# Mutations in a minibinder against a winged helix protein

The target is the winged helix DNA-binding domain-containing protein of Amycolatopsis arida.

Target sequence: MSPMCDGRGERDRLLLHRTRLLVAVALFGMRWCRWSQIRAVVGEPAAIRTHLARLWLAGYVRVRRVDRVWWVRLTPVGFVRASAHLHWWHGVVVRTAEVLAALPPGVDEIGGDT

Starting binder sequence: PEREQEEPNVYVAEVGDWTAALWPGPTDPADIDEDDPYAGKWQVLLLKNNPPELRIGPLLPFDTRAEADAFFDSL

The two are predicted to dock like this:
């Protein structure tokens, strides 16, 4: 595997909101899912329907309604954007861990003196 | 049109080739995007029936529930 991994991390402003990111990630299987199952996995936060509509307007999801049951799935665009956003977060985590590992011993004054 | 209440304050109606959904927009600052046109509004989403899918149409904001109801009932 290439050490650079060629990840194309890119922060996505729509997915910075935790609810929209969680919905997108729950749909990574790229199959039709019952909306009720997605809501349960995400924890039914306030305004979840509005966040779904925002994802839908941006072209990140597709929606079906069959016999009064709502089904959702991620589009290829939504998958690419969510994957890039998560890759960007992964880079943030790795860089943060490197910074923390490089701090001098005894640097302990941030917020929690005991 | 005959509306069905799916949840408190969430209503859906089917009108010909359209599905319309009515619900309140976000009020919690944590759910409000910068310059959000729907914050504190009532929302009506118009969806074109294209079986087996729905195609998203306009999401319409209304200042009051009564205005949203009047629009919804006019469909």
């Amino acid at each position: 595997m290439s050490p650079m991994c060629d990840g194309r991390g890119e922060r996505d402003r729509l997915l910075l909101h935790r609810t929209r990111l969680l919905v997108a990630v729950a749909l990574f299987g790229m199959r039709w899912c019952r909306w009720s199952q997605i809501r349960a996995v995400v924890g039914e936060p306030a305004a979840i329907r509005t966040h779904l509509a925002r994802l839908w307007l941006a072209g990140y999801v597709r929606v079906r309604r069959v016999d009064r049951v709502w089904w959702v799935r991620l589009t290829p665009v939504g998958f690419v954007r969510a994957s890039a956003h998560l890759h960007w977060w992964h880079g943030v985590v790795v860089r943060t861990a490197e910074v923390l590992a490089a701090l001098p011993p005894g640097v302990d004054e941030i917020g929690g003196d005991t | 049109p005959e509306r069905e209440q799916e949840e408190p304050n969430v209503y859906v109606a089917e009108v010909g080739d359209w599905t319309a959904a009515l619900w309140p927009g976000p009020t919690d600052p944590a759910d409000i995007d910068e310059d959000d046109p729907y914050a504190g509004k009532w929302q009506v989403l118009l969806l074109k029936n294209n079986p087996p899918e729905l195609r998203i149409g306009p999401l319409l904001p209304f200042d009051t529930r009564a205005e949203a109801d009047a629009f919804f009932d006019s469909l």

Every structure and every effect reported here comes from computed prediction, not from measurement.

## E6V and E53D

On the binder's first strand, E6 forms a salt bridge with target R65 and both hydrogen bonds to and rests against target W70. In a binder loop, E53 touches target W32 and R64 and pairs with target R62. The E6V/E53D variant is set against the starting design, and its predicted binding is found to be far inferior.

The variant has no reliable placement on the target and is dropped. Valine cannot make the polar bonds of glutamate, and aspartate has a shorter reach, so either mutation could be responsible.

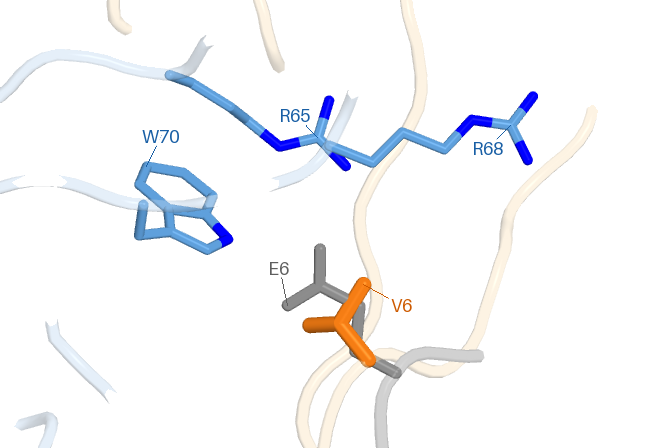
E6V, overlaid on the earlier design's pose, near target R65, R68 and W70, with the old side chain gray, the new one orange and target residues blue. Here and below, any dashes link polar atoms that lie close in one sampled model; the text follows the consensus of the predictions, so the two can differ.

## Q43H

Binder Q43, on the fourth strand, only grazes target T50. The Q43H variant, set against the starting design, is predicted to be a stronger binder.

H43 lies against target T50 and forms a hydrogen bond with it. The imidazole ring offers both a flat face and polar nitrogens, which probably suits a threonine with its methyl and hydroxyl groups. Q43H is carried forward.

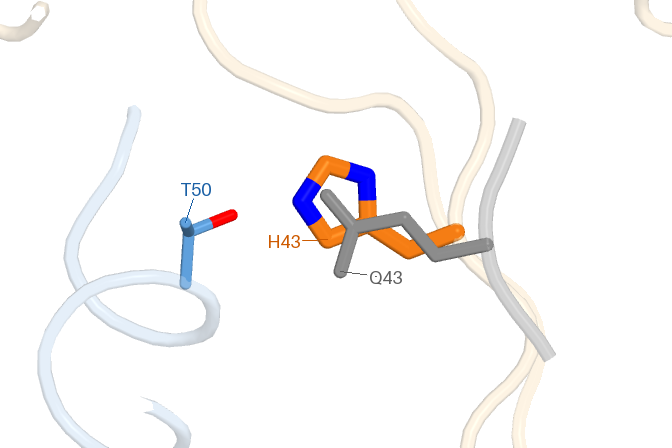
Q43H beside target T50.

## D36N

Binder D36 sits in a loop and forms a salt bridge with target R54. D36N is strongly unfavorable for predicted binding.

No dependable pose emerges, and the mutation is discarded. Asparagine is nearly the same size as aspartate but is neutral, which suggests that the negative charge is what matters opposite this arginine.

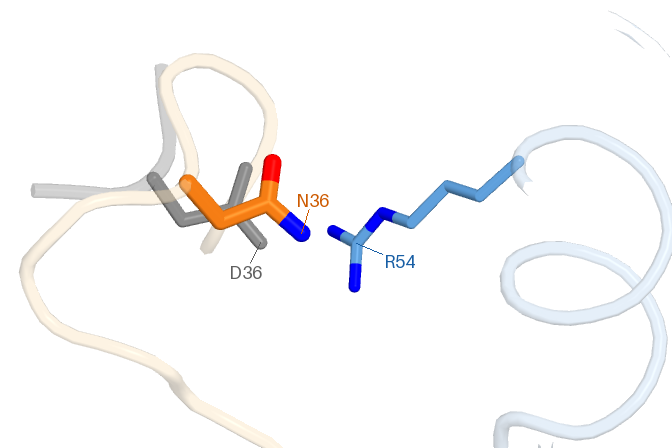
D36N, overlaid on the earlier design's pose, with target R54.

## V12A and E53D

Binder V12, on the second strand, rests against target W70, while binder E53 contacts target W32, R62 and R64. The V12A/E53D variant is compared with the best design so far, and its modelled binding proves much poorer.

A12 makes no consistent contact, and binder E6 stops packing against target W70. D53 no longer touches target W32, but it pairs with both R62 and R64 of the target. The extra salt bridge evidently does not offset the losses, although this variant cannot apportion the effect between its mutations. Neither is kept.

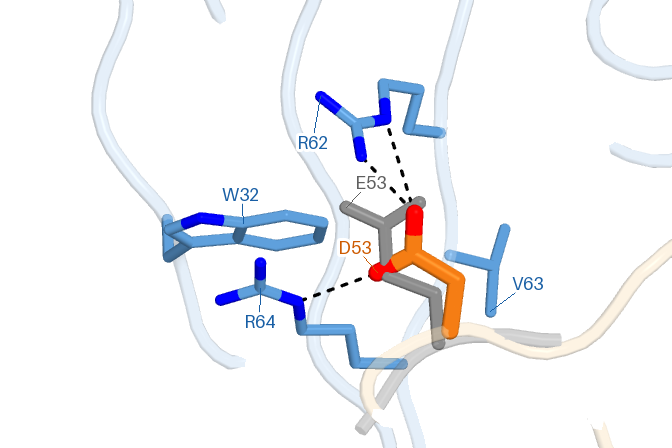
E53D among target W32, R62, V63 and R64.

## V12A

Here binder V12, which packs against target W70, is shortened to alanine with no other change. Set against the best design so far, the V12A variant is expected to be a much weaker binder.

A12 only brushes target R65 and W70. The branched valine probably supplies nonpolar contact with the indole ring that a lone methyl group cannot. V12A is rejected, and it is enough by itself to explain a large loss in the preceding variant.

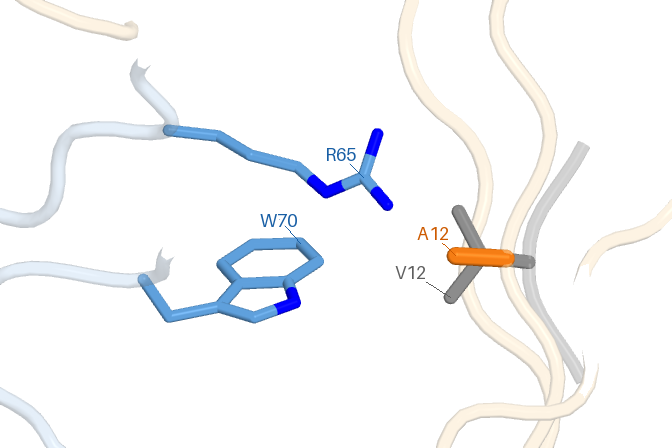
V12A near target R65 and W70.

## V12G

Glycine removes the side chain with which binder V12 meets target W70. V12G is unfavorable for computed binding and is not retained.

G12 has no steady contact with the target. Elsewhere, binder H43 loses its hydrogen bond to target T50, and binder E53 leaves target W32. Both substitutions at position 12 point to a need for bulk beside the tryptophan, but the contacts do not explain why glycine costs less than alanine.

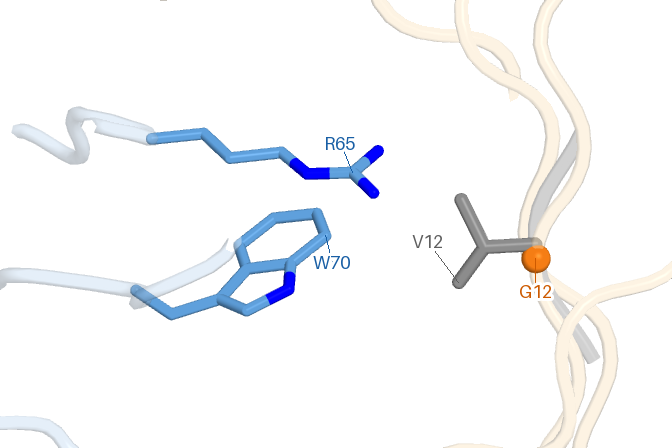
V12G near target R65 and W70.

## E7I and D33S

Binder E7, on the first strand, forms salt bridges with target R39 and R49, and binder loop residue D33 does the same with target R20 and R54. When the E7I/D33S variant is set against the best design so far, its predicted binding is far inferior.

The complex has no well-defined pose, and both mutations are dropped. Each removes a carboxylate that served a pair of arginines. Lost charge pairing is the likely cause, though the separate effects are unknown.

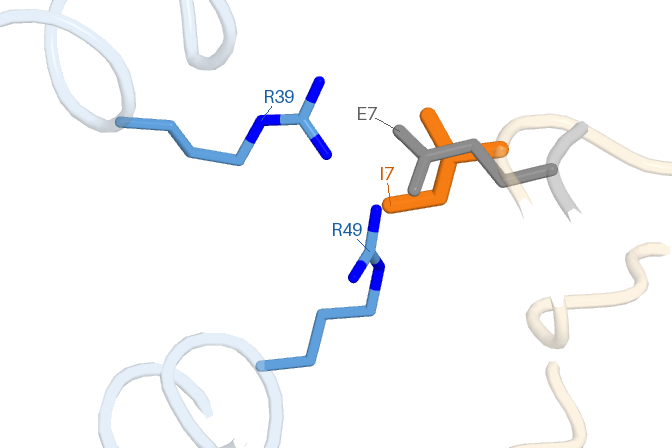
E7I, overlaid on the earlier design's pose, with target R39 and R49.

## A30F

Binder A30 lies in a loop and makes a backbone hydrogen bond with target H17. The A30F variant, compared with the best design so far, is a weaker binder in the prediction.

F30 scarcely reaches target H17, and the hydrogen bond is gone. The large ring may shift the loop without finding a surface of its own to cover. Alanine stays.

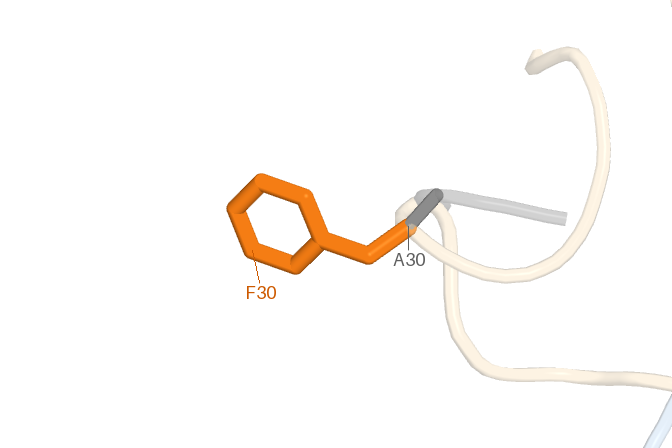
A30F, with no target residue close enough to be drawn.

## E4L

In the best design so far, binder E4 on the first strand forms salt bridges with target R65 and R68. E4L is predicted to be highly unfavorable for binding.

The variant cannot be placed on the target with confidence and is set aside. Leucine could lie along the aliphatic part of an arginine, but it cannot balance the guanidinium charge, which appears to be the more important role here.

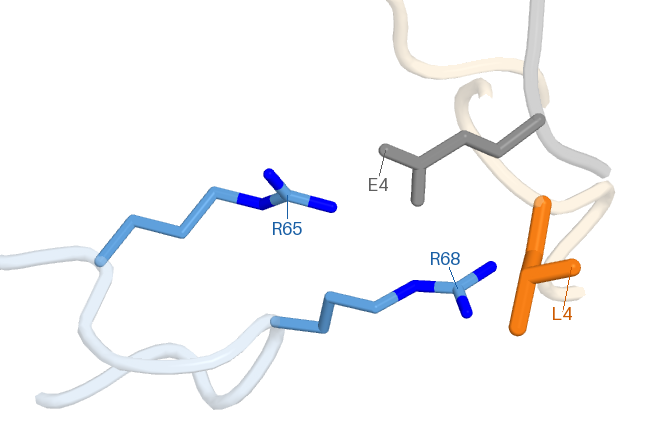
E4L, overlaid on the earlier design's pose, with target R65 and R68.

## E6W

Binder E6 pairs with target R65 and engages target W70 through both packing and a hydrogen bond. The E6W variant is set against the best design so far, and its computed binding is found to be much worse.

W6 still packs against target W70, but both polar bonds disappear. Binder E4 also loses its salt bridge to target R65, and binder E53 loses contact with target W32. Nonpolar contact thus seems a poor substitute for the carboxylate, in keeping with the earlier variant containing E6V. Glutamate is retained.

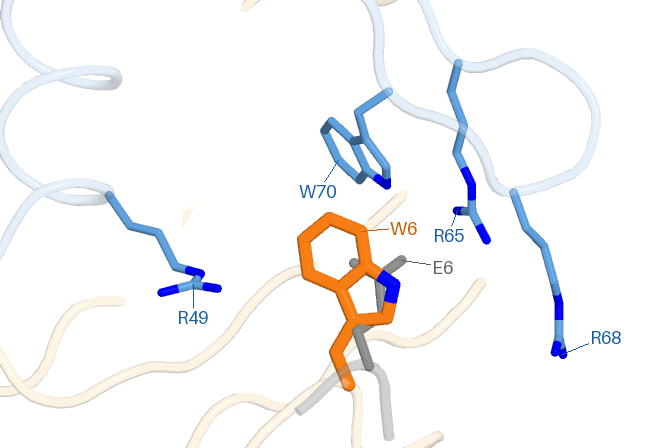
E6W among target R49, R65, R68 and W70.

## L47H

Binder L47, on the fourth strand, packs against target W56 and W70. Relative to the best design so far, the L47H variant is expected to bind more weakly.

H47 touches the same tryptophans, while binder E53 loses its contacts with target W32 and R62. A flat, polar imidazole may fit this aromatic surface less well than leucine does, even with the same neighbors. The mutation is not kept.

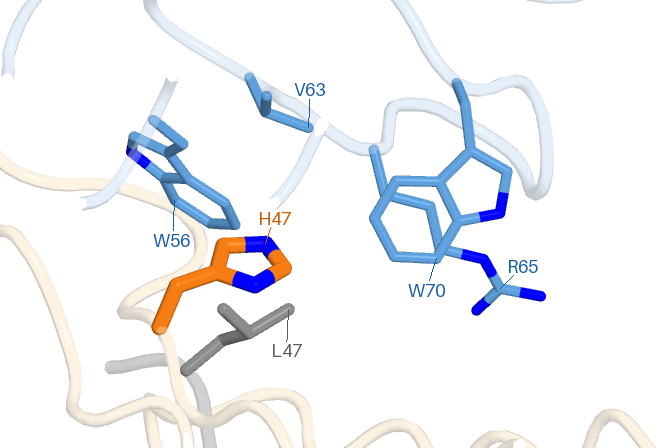
L47H near target W56, V63, R65 and W70.

## E7D and E14K

Binder E7 pairs with target R39 and R49, and binder E14, on the second strand, pairs with target R65. Together, E7D and E14K are very unfavorable for modelled binding.

No convincing pose is obtained, and both are discarded. Aspartate may fall short of the arginines that glutamate reaches, and lysine brings a positive charge toward target R65. Either explanation, or both, could apply.

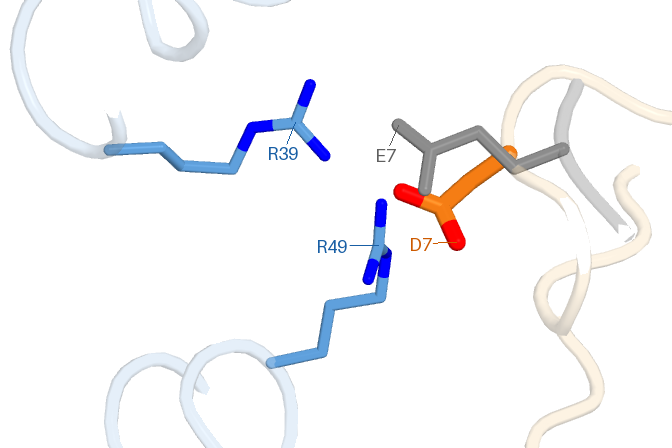
E7D, overlaid on the earlier design's pose, with target R39 and R49.

## W23T

Binder W23, on the third strand, covers target R49, T50 and A53 and hydrogen bonds to that threonine. The W23T variant is compared with the best design so far, and its predicted binding turns out far inferior.

Its position on the target is uncertain, and it is rejected. Threonine is probably too small to span the stretch of helix that the indole covers.

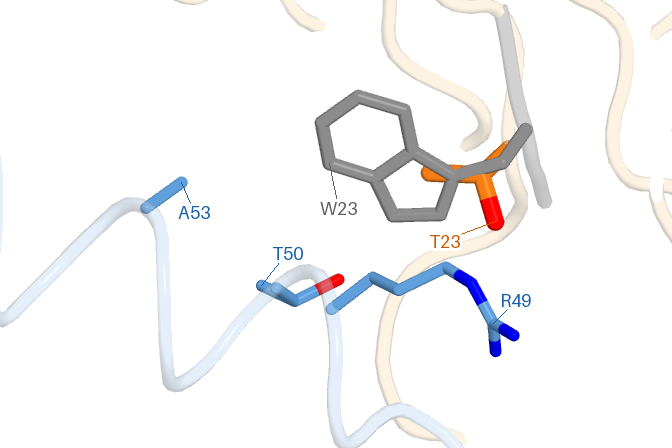
W23T with target R49, T50 and A53.

## I56L

Binder loop residue I56 rests against target W56 and L57. The I56L variant, set against the best design so far, is computed to be a weaker binder.

L56 touches the same residues, so the contacts do not explain the loss. The different branching of the two isomers may alter the fit or the loop's shape. Isoleucine stays.

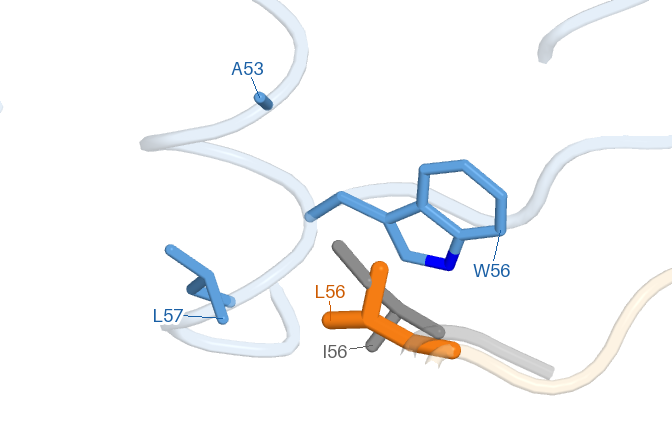
I56L near target A53, W56 and L57.

## L45A

Binder L45, on the fourth strand, packs against target W56. L45A is favorable for predicted binding.

A45 still touches that tryptophan, and new contacts form between binder T19 and target W70, binder Y38 and target L57, and binder L47 and target V63. Meanwhile, binder H43 loses its hydrogen bond to target T50, and binder E53 parts from target W32 and R62. The smaller side chain may let the binder settle into a better overall fit. L45A is carried forward with Q43H.

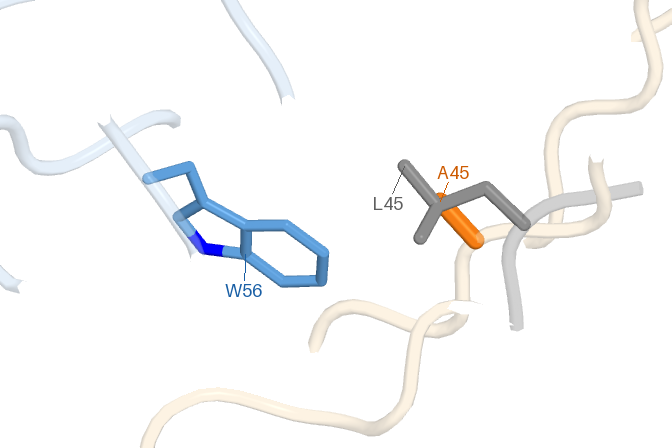
L45A beside target W56.

## P58R and D63A

Binder P58, on the fifth strand, only skims target W56, and binder loop residue D63 has no lasting target contact. The P58R/D63A variant is set against the best design so far, and its predicted binding is found to be superior.

R58 likewise just skims target W56, and A63 makes no steady contact. Binder D31 gains a backbone hydrogen bond to target R54, while binder Y38 stops packing on that arginine and binder A45 leaves target W56. These contacts do not clearly explain the gain, which may be indirect and cannot be credited to either mutation alone. Both are kept.

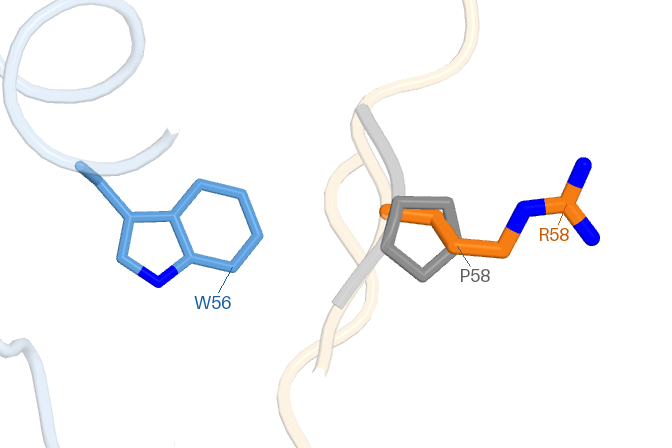
P58R beside target W56.

## The design with Q43H, L45A, P58R and D63A

This design is the best overall. It is predicted to bind far better than the starting design, with a confidently modelled interface.

Final binder sequence: PEREQEEPNVYVAEVGDWTAALWPGPTDPADIDEDDPYAGKWHVALLKNNPPELRIGRLLPFATRAEADAFFDSL

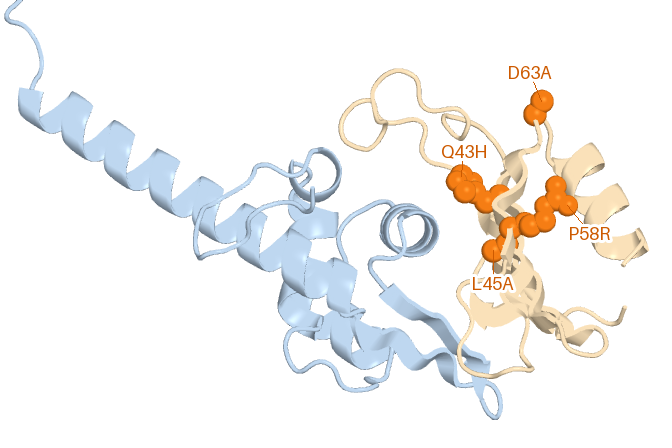
The whole final complex, with the target pale blue, the binder pale orange and the side chains that differ from the start as orange spheres.

## What the target asks of a binder

The predictions favor acidic side chains opposite the target's arginines. Single mutations support binder E4 against target R65 and R68, binder E6 against target R65 and W70, and binder D36 against target R54. Binder E7, E14 and D33 also form salt bridges, but they were changed only in pairs, so the case for each is less direct.

They also favor well-fitted nonpolar contact: binder W23 across the target helix at R49, T50 and A53, binder V12 against target W70, and binder L47 against target W56, V63 and W70. Histidine suits binder position 43, where its packing on target T50 outlasts its hydrogen bond. Alanine is preferred to leucine at binder position 45, and isoleucine to leucine at 56, although neither position is among the final contacts. R58 and A63 of the binder are supported only together.

The changes to avoid, according to the predictions, are neutralizing the acids that anchor the interface, shrinking binder V12 or W23, putting a polar ring at binder position 47, and adding bulk at binder A30, whose backbone bonds to target H17.